# Substitutions in a nanobody against a Mesorhizobium BppU domain protein

A lone tryptophan marks the site, on a strand it shares with an isoleucine, a glycine, a histidine and a glutamate. The target was a BppU N-terminal domain-containing protein from Mesorhizobium, possibly a single domain of it, and the binder was a 117-residue nanobody. Every verdict on binding came from a computed assessment of a modelled structure, and nothing was measured.

Target sequence: MTCVVYVDNTNLIEVVGLKSAIEGSFVNDADVSVTVKDAEGTNVSGQTWPATLTYVTASEGNYRGIIEDDVALTAGTTYYAHIDANAGANRIGHWEFAFVARTRRAT

Starting nanobody: EVQLVESGGGLVQPGGSLRLSCAASGGTFSYSLIGWFRQAPGKEREFVAAIFMHNGKTAYADSVKGRFTISADNSKNTAYLQMNSLKPEDTAVYYCAKFSGDEPSDWGQGTLVTVSS

A model of the two together, with the target as the first chain:
Amino acid sequence: MTCVVYVDNTNLIEVVGLKSAIEGSFVNDADVSVTVKDAEGTNVSGQTWPATLTYVTASEGNYRGIIEDDVALTAGTTYYAHIDANAGANRIGHWEFAFVARTRRAT
Amino acid sequence: EVQLVESGGGLVQPGGSLRLSCAASGGTFSYSLIGWFRQAPGKEREFVAAIFMHNGKTAYADSVKGRFTISADNSKNTAYLQMNSLKPEDTAVYYCAKFSGDEPSDWGQGTLVTVSS
């Protein structure tokens, strides 16, 4: 997972190729969500959490969502993206990805 | 390294209730995926229920849906399994586990639940 997150910007977040480890098949029917937390484990303000990642139609296990531009990130600070996947019963998972917030230098 | 300690197991009659606890120490619990599993004698360990500690979402095995409720108290670093309408086939050692990705990786020592008249 690539996790580049910019301050004061709408950011795309993706889960690509979600698979069942047991069956080796793509999971196309999971409830997938993200929550962004600071180093103390507190949800970052400016968006309702968890945020849904929507299944990409006709993909193989791809899910997409956004981290909104109002999310209160501080450039240079480390945050944690918590990804939850739930396709029922034991088809569940939780991943945590650290990122350092960046300013976007668009010109 | 997180350490998990189950408690609350015991002997209960059919139709009875028990509440299991899974407390964590030596690590963070508050944004973990915590699951309960069980293993009856001669059987494979099977999934029972799980909770995403940071948002309270849950998953259940079909065999316990409607009878068992998993919950959490992040301030105490603890997950709970409320088991109602217990049946003899619920007899097992119950384990809690913390997931790493889609696989349980840190296990407790287990607590025995016996459902018998």

At the start, the nanobody's Leu33 lay against target Ile92, Gly93 and His94, and its Gly101 made a backbone-to-backbone hydrogen bond with target His94. Its CDR2 loop met target Asp84 and Asn86. Each trial was compared with the baseline, the best design so far. Below, residues belong to the nanobody unless marked as the target's.

## Trial 1: phenylalanine 52 to glutamine, aspartate 102 to tyrosine

With Gln52 in CDR2 and Tyr102 in CDR3, predicted affinity was lower. Phe52 had rested on target Asp84 and Asn86, and Asp102 on target Trp95. The variant could not be placed reliably, so neither substitution could be singled out.

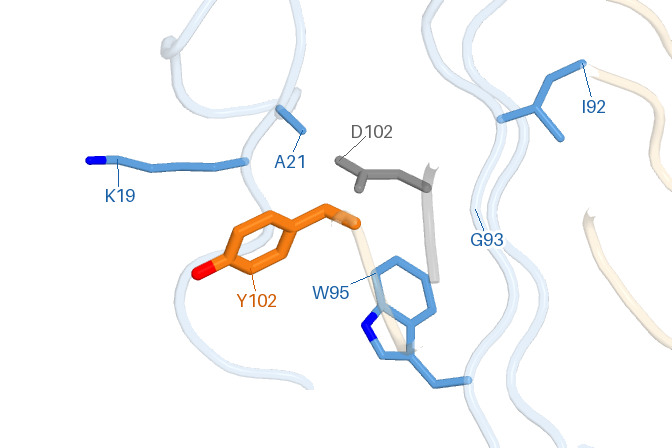
Aspartate 102 to tyrosine, old side chain gray and new orange, with target Lys19, Ala21, Ile92, Gly93 and Trp95 in blue. Throughout, dashed lines are the polar contacts of just the one model drawn; the text goes by what most predictions agree on, which may be fewer bonds.

## Trial 2: alanine 50 to leucine

Leucine at CDR2 position 50 was predicted to be harmful. Ala50 had only grazed target Ile92, and the variant had no dependable binding geometry. Leucine's branched shape may have fitted poorly there.

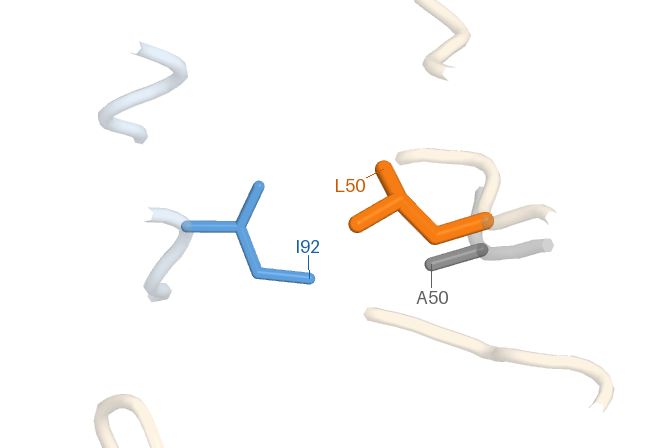
Alanine 50 to leucine, beside target Ile92.

## Trial 3: serine 32 to glycine, phenylalanine 99 to tyrosine

The design with Gly32 in CDR1 and Tyr99 in CDR3 was expected to be a stronger binder, and became the baseline. Position 32 still brushed target His94, and the ring at 99 still lay on target Ile92, a natural partner for an aromatic face. These unchanged contacts did not explain the gain.

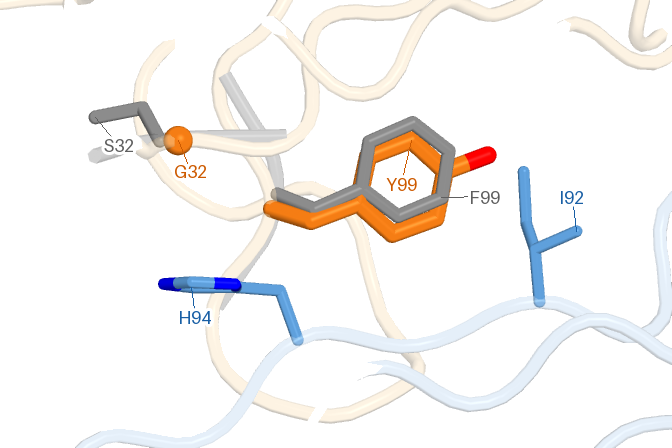
Phenylalanine 99 to tyrosine and serine 32 to glycine, with target Ile92 and His94.

## Trial 4: leucine 33 to asparagine, aspartate 102 to serine

With Asn33 and Ser102, the modelled interaction got much weaker. Leu33 in CDR1 had covered target Ile92 through His94, while in this baseline Asp102 touched target Trp95 and hydrogen-bonded to the backbone of target Ala21. No clear placement emerged. A polar amide may have covered the strand poorly, or serine may have fallen short of the loop.

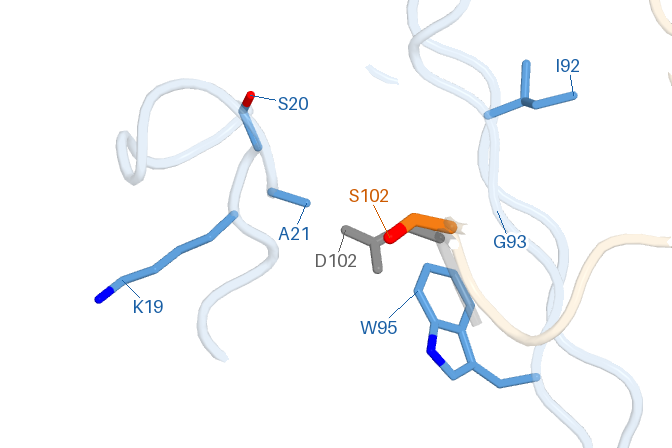
Aspartate 102 to serine, with target residues including Ala21 and Trp95.

## Trial 5: alanine 50 to valine, tyrosine 99 to phenylalanine

Introducing Val50 while restoring Phe99 was expected to hurt badly. Both positions had bordered target Ile92, and the new arrangement was uncertain. Phe99 had been compatible with the starting interface, which cast some suspicion on valine without isolating it.

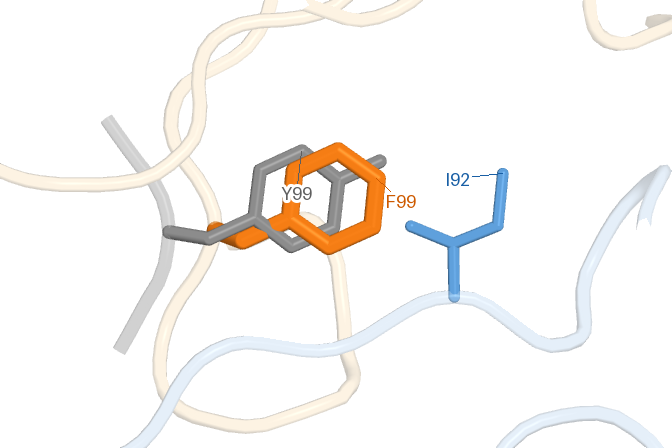
Tyrosine 99 to phenylalanine, beside target Ile92.

## Trial 6: glycine 32 to threonine, threonine 58 to glutamine

Predicted affinity was lower with Thr32 and Gln58. Position 32 stayed at the fringe of target His94, and position 58, in CDR2, at that of target Asn86. Lys57 even gained a salt bridge to target Asp31, so the contacts left the decline unexplained.

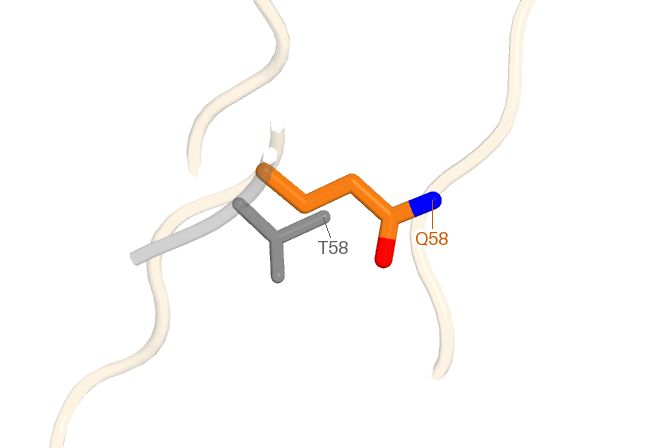
Threonine 58 to glutamine, with no target residue near enough to draw.

## Trial 7: alanine 50 to leucine, aspartate 102 to glycine

The variant carrying Leu50 and Gly102 was expected to be a far weaker binder. Its position on the target was unresolved. Leucine near target Ile92 had already been unfavorable alone, and glycine removed the side chain that had met target Ala21 and Trp95, plausibly adding to the cost.

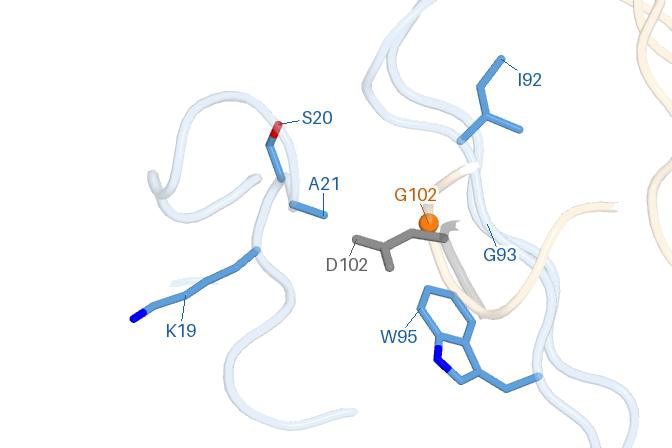
Aspartate 102 to glycine, with target residues including Ser20, Ala21 and Trp95.

## Trial 8: phenylalanine 52 to alanine, glycine 101 to serine

Together, Ala52 and Ser101 were predicted to be very harmful. Phe52 had spanned target Asp84, Asn86 and Ile92, and Gly101 had paired with the backbone of target His94. Losing the ring or crowding that pairing could each have been responsible, but the model was too uncertain to tell.

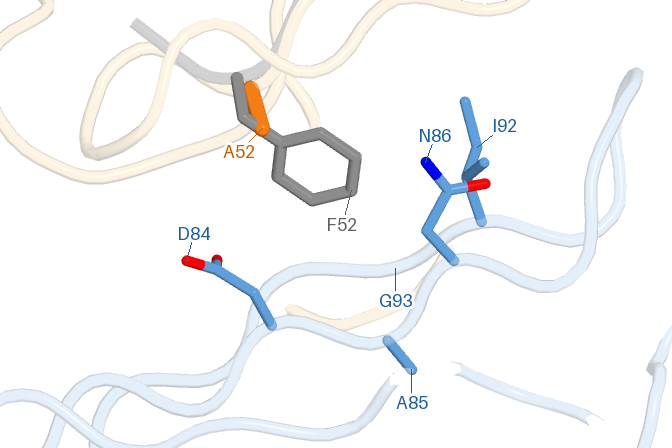
Phenylalanine 52 to alanine, the variant overlaid on the earlier pose, with target residues including Asp84, Asn86 and Ile92.

## Trial 9: glycine 32 to leucine, threonine 58 to lysine

The modelled interaction got weaker with Leu32 and Lys58. Position 32 lost its faint contact with target His94, and lysine, like threonine, only skimmed target Asn86. Neither longer side chain found a new partner.

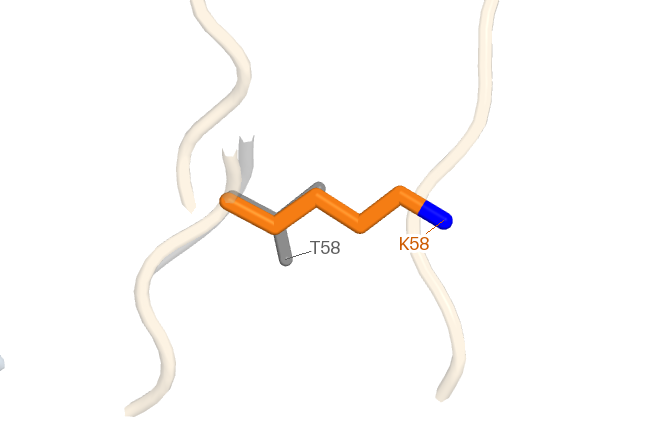
Threonine 58 to lysine, with no target residue within drawing range.

## Trial 10: tyrosine 31 to arginine, serine 100 to tryptophan

Arg31 in CDR1 with Trp100 in CDR3 was expected to hurt. Tyr31 had leaned on target Lys37, Gly41, His82 and Glu96, whereas Ser100 had hardly reached target His94. The variant found no convincing fit, perhaps because a bulky indole disturbed the backbone pairing of neighboring Gly101.

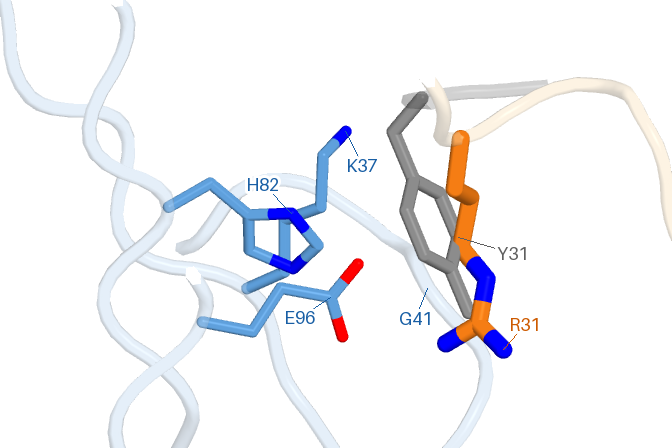
Tyrosine 31 to arginine, with target Lys37, Gly41, His82 and Glu96.

## Trial 11: tyrosine 31 to aspartate, aspartate 102 to phenylalanine

With Asp31 and Phe102, predicted affinity was much lower. The new contacts could not be established. Phenylalanine's side chain could not hydrogen-bond to target Ala21, and a carboxylate at 31 may have been repelled by target Glu96.

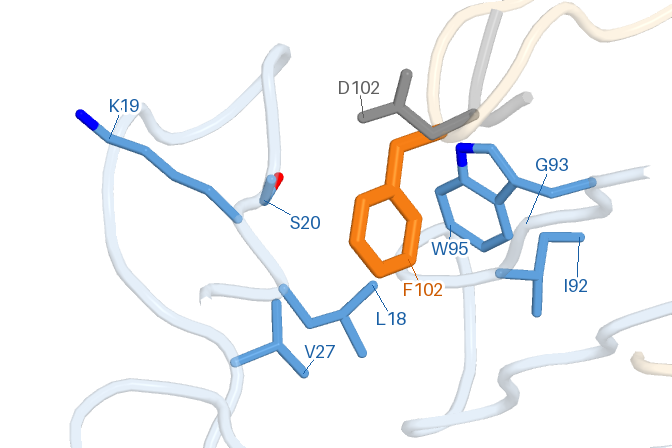
Aspartate 102 to phenylalanine, with target residues including Leu18, Val27 and Trp95.

## Trial 12: leucine 33 to asparagine, histidine 54 to arginine

Combining Asn33 with Arg54 was predicted to be severely harmful. His54 in CDR2 had touched target Thr35 and hydrogen-bonded to target Asp84, and no trustworthy placement remained. A second large drop with Asn33 suggested that target Ile92 through His94 needed nonpolar cover, although that substitution was never isolated.

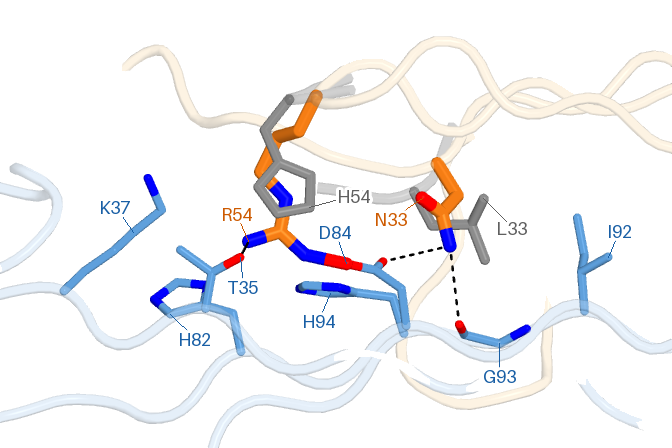
Histidine 54 to arginine and leucine 33 to asparagine, with target residues including Thr35, Asp84, Ile92 and His94.

## Trial 13: histidine 54 to asparagine

Asparagine at 54 was expected to help, and was carried forward. It gave up histidine's contact with target Thr35, kept the hydrogen bond to target Asp84 and added one to target Lys37. An amide both donates and accepts hydrogen bonds, which probably suited these oppositely charged partners. Nearby, Phe52 gained contact with target Ala85, and Asn55 with target Pro50.

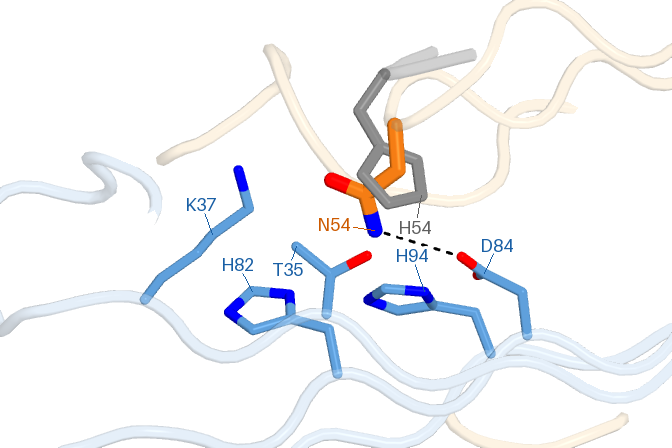
Histidine 54 to asparagine, with target Thr35, Lys37, His82, Asp84 and His94.

## Trial 14: tyrosine 31 to asparagine, glycine 32 to isoleucine

A weaker binder was expected from Asn31 with Ile32. Asn31 hydrogen-bonded to target Lys37, made a backbone hydrogen bond with target His94 and still touched target His82, but left target Gly41 and Glu96. Ile32 had no lasting contact. Although Glu103 reached target Ala21, the CDR2 contacts gained in trial 13 disappeared, possibly because Asn31 drew target Lys37 away from Asn54.

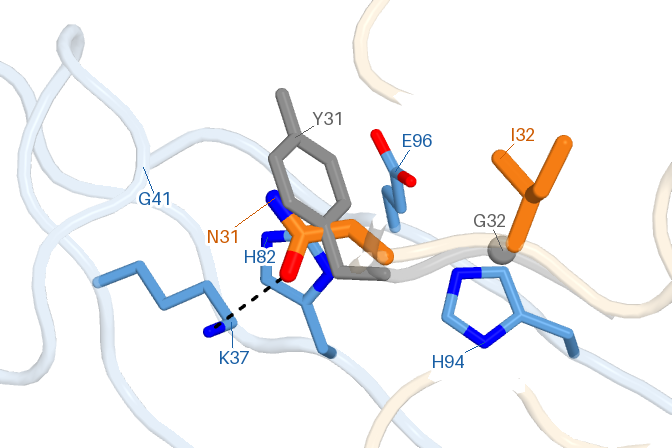
Tyrosine 31 to asparagine and glycine 32 to isoleucine, with target residues including Lys37, His82 and His94.

## Trial 15: tyrosine 31 to arginine, serine 100 to asparagine

Arg31 with Asn100 was predicted to be harmless but no real improvement, so the baseline stood. Arginine kept none of tyrosine's contacts, position 100 stayed marginal to target His94, and Asn54 gained a hydrogen bond to target His82. The ring at 31 seemed dispensable in this baseline, perhaps because Asn54 compensated.

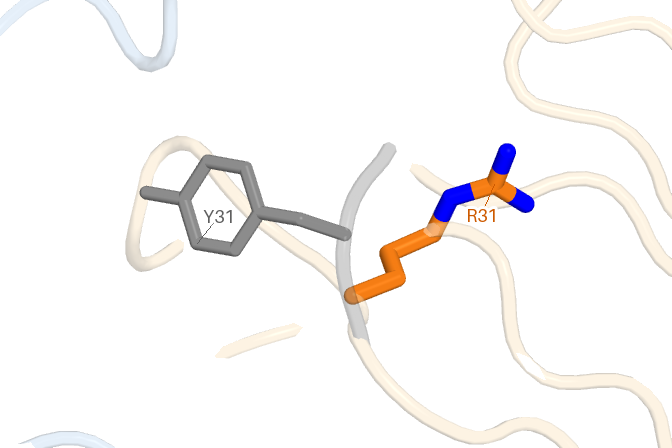
Tyrosine 31 to arginine, the old binder overlaid on the new pose, with no target residue near enough to draw.

## Trial 16: tyrosine 31 to leucine, alanine 50 to tryptophan

With Leu31 and Trp50, the modelled interaction got much stronger, and both were kept. Leu31 made no persistent contact. Trp50 pressed against target Ile92 and hydrogen-bonded to the backbone of target Ala89, while framework Phe47 let go of target Ala89, Asn90 and Ile92. Asn54 added contact with target Thr35 and a hydrogen bond to target His82, and Lys98 formed a salt bridge with target Glu96.

A flat ring bearing a hydrogen-bond donor may have offered what leucine and valine at 50 could not, though neither substitution was tested alone.

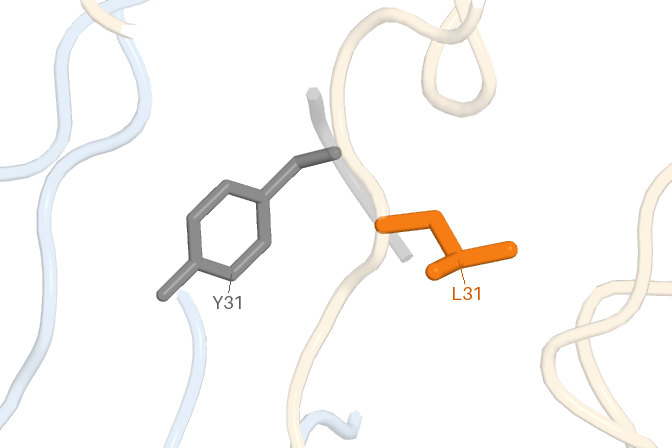
Tyrosine 31 to leucine, the old binder overlaid on the new pose, with no target residue within drawing range.

## The resulting design

The best design came from trial 16 and carried Leu31, Gly32, Trp50, Asn54 and Tyr99. Its interface was modelled with confidence, and its predicted affinity was far higher than at the start.

Final nanobody: EVQLVESGGGLVQPGGSLRLSCAASGGTFSLGLIGWFRQAPGKEREFVAWIFMNNGKTAYADSVKGRFTISADNSKNTAYLQMNSLKPEDTAVYYCAKYSGDEPSDWGQGTLVTVSS

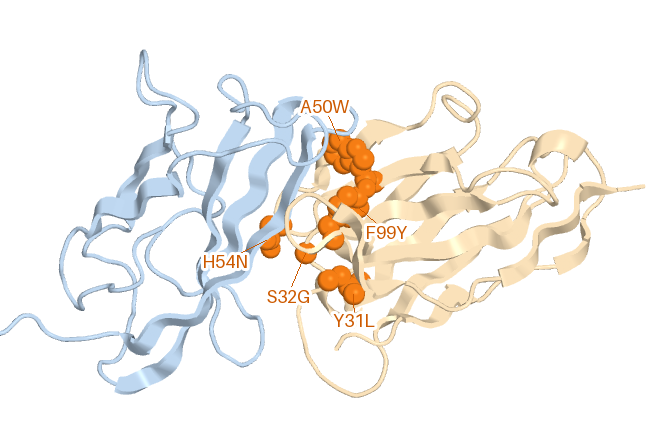
The final complex, target pale blue and binder pale orange, with side chains that differ from the start as orange spheres.

## What this target wants

The predictions favored nonpolar and aromatic cover around target Ile92, supplied by Leu33, Trp50, Phe52 and Tyr99. They favored a compact amide at 54 among target Lys37, His82 and Asp84, the only gain traced to a single substitution. In CDR3, the preferred design paired Gly101 with the backbone of target His94, Asp102 with that of target Ala21, and Lys98 with the charge of target Glu96. Position 31 needed no direct contact once Asn54 was present.

The predictions disfavored leucine at 50. On the less certain evidence of paired substitutions, they also argued against valine at 50, asparagine at 33, larger side chains at 32, removing the ring at 52, and replacing Gly101 or Asp102.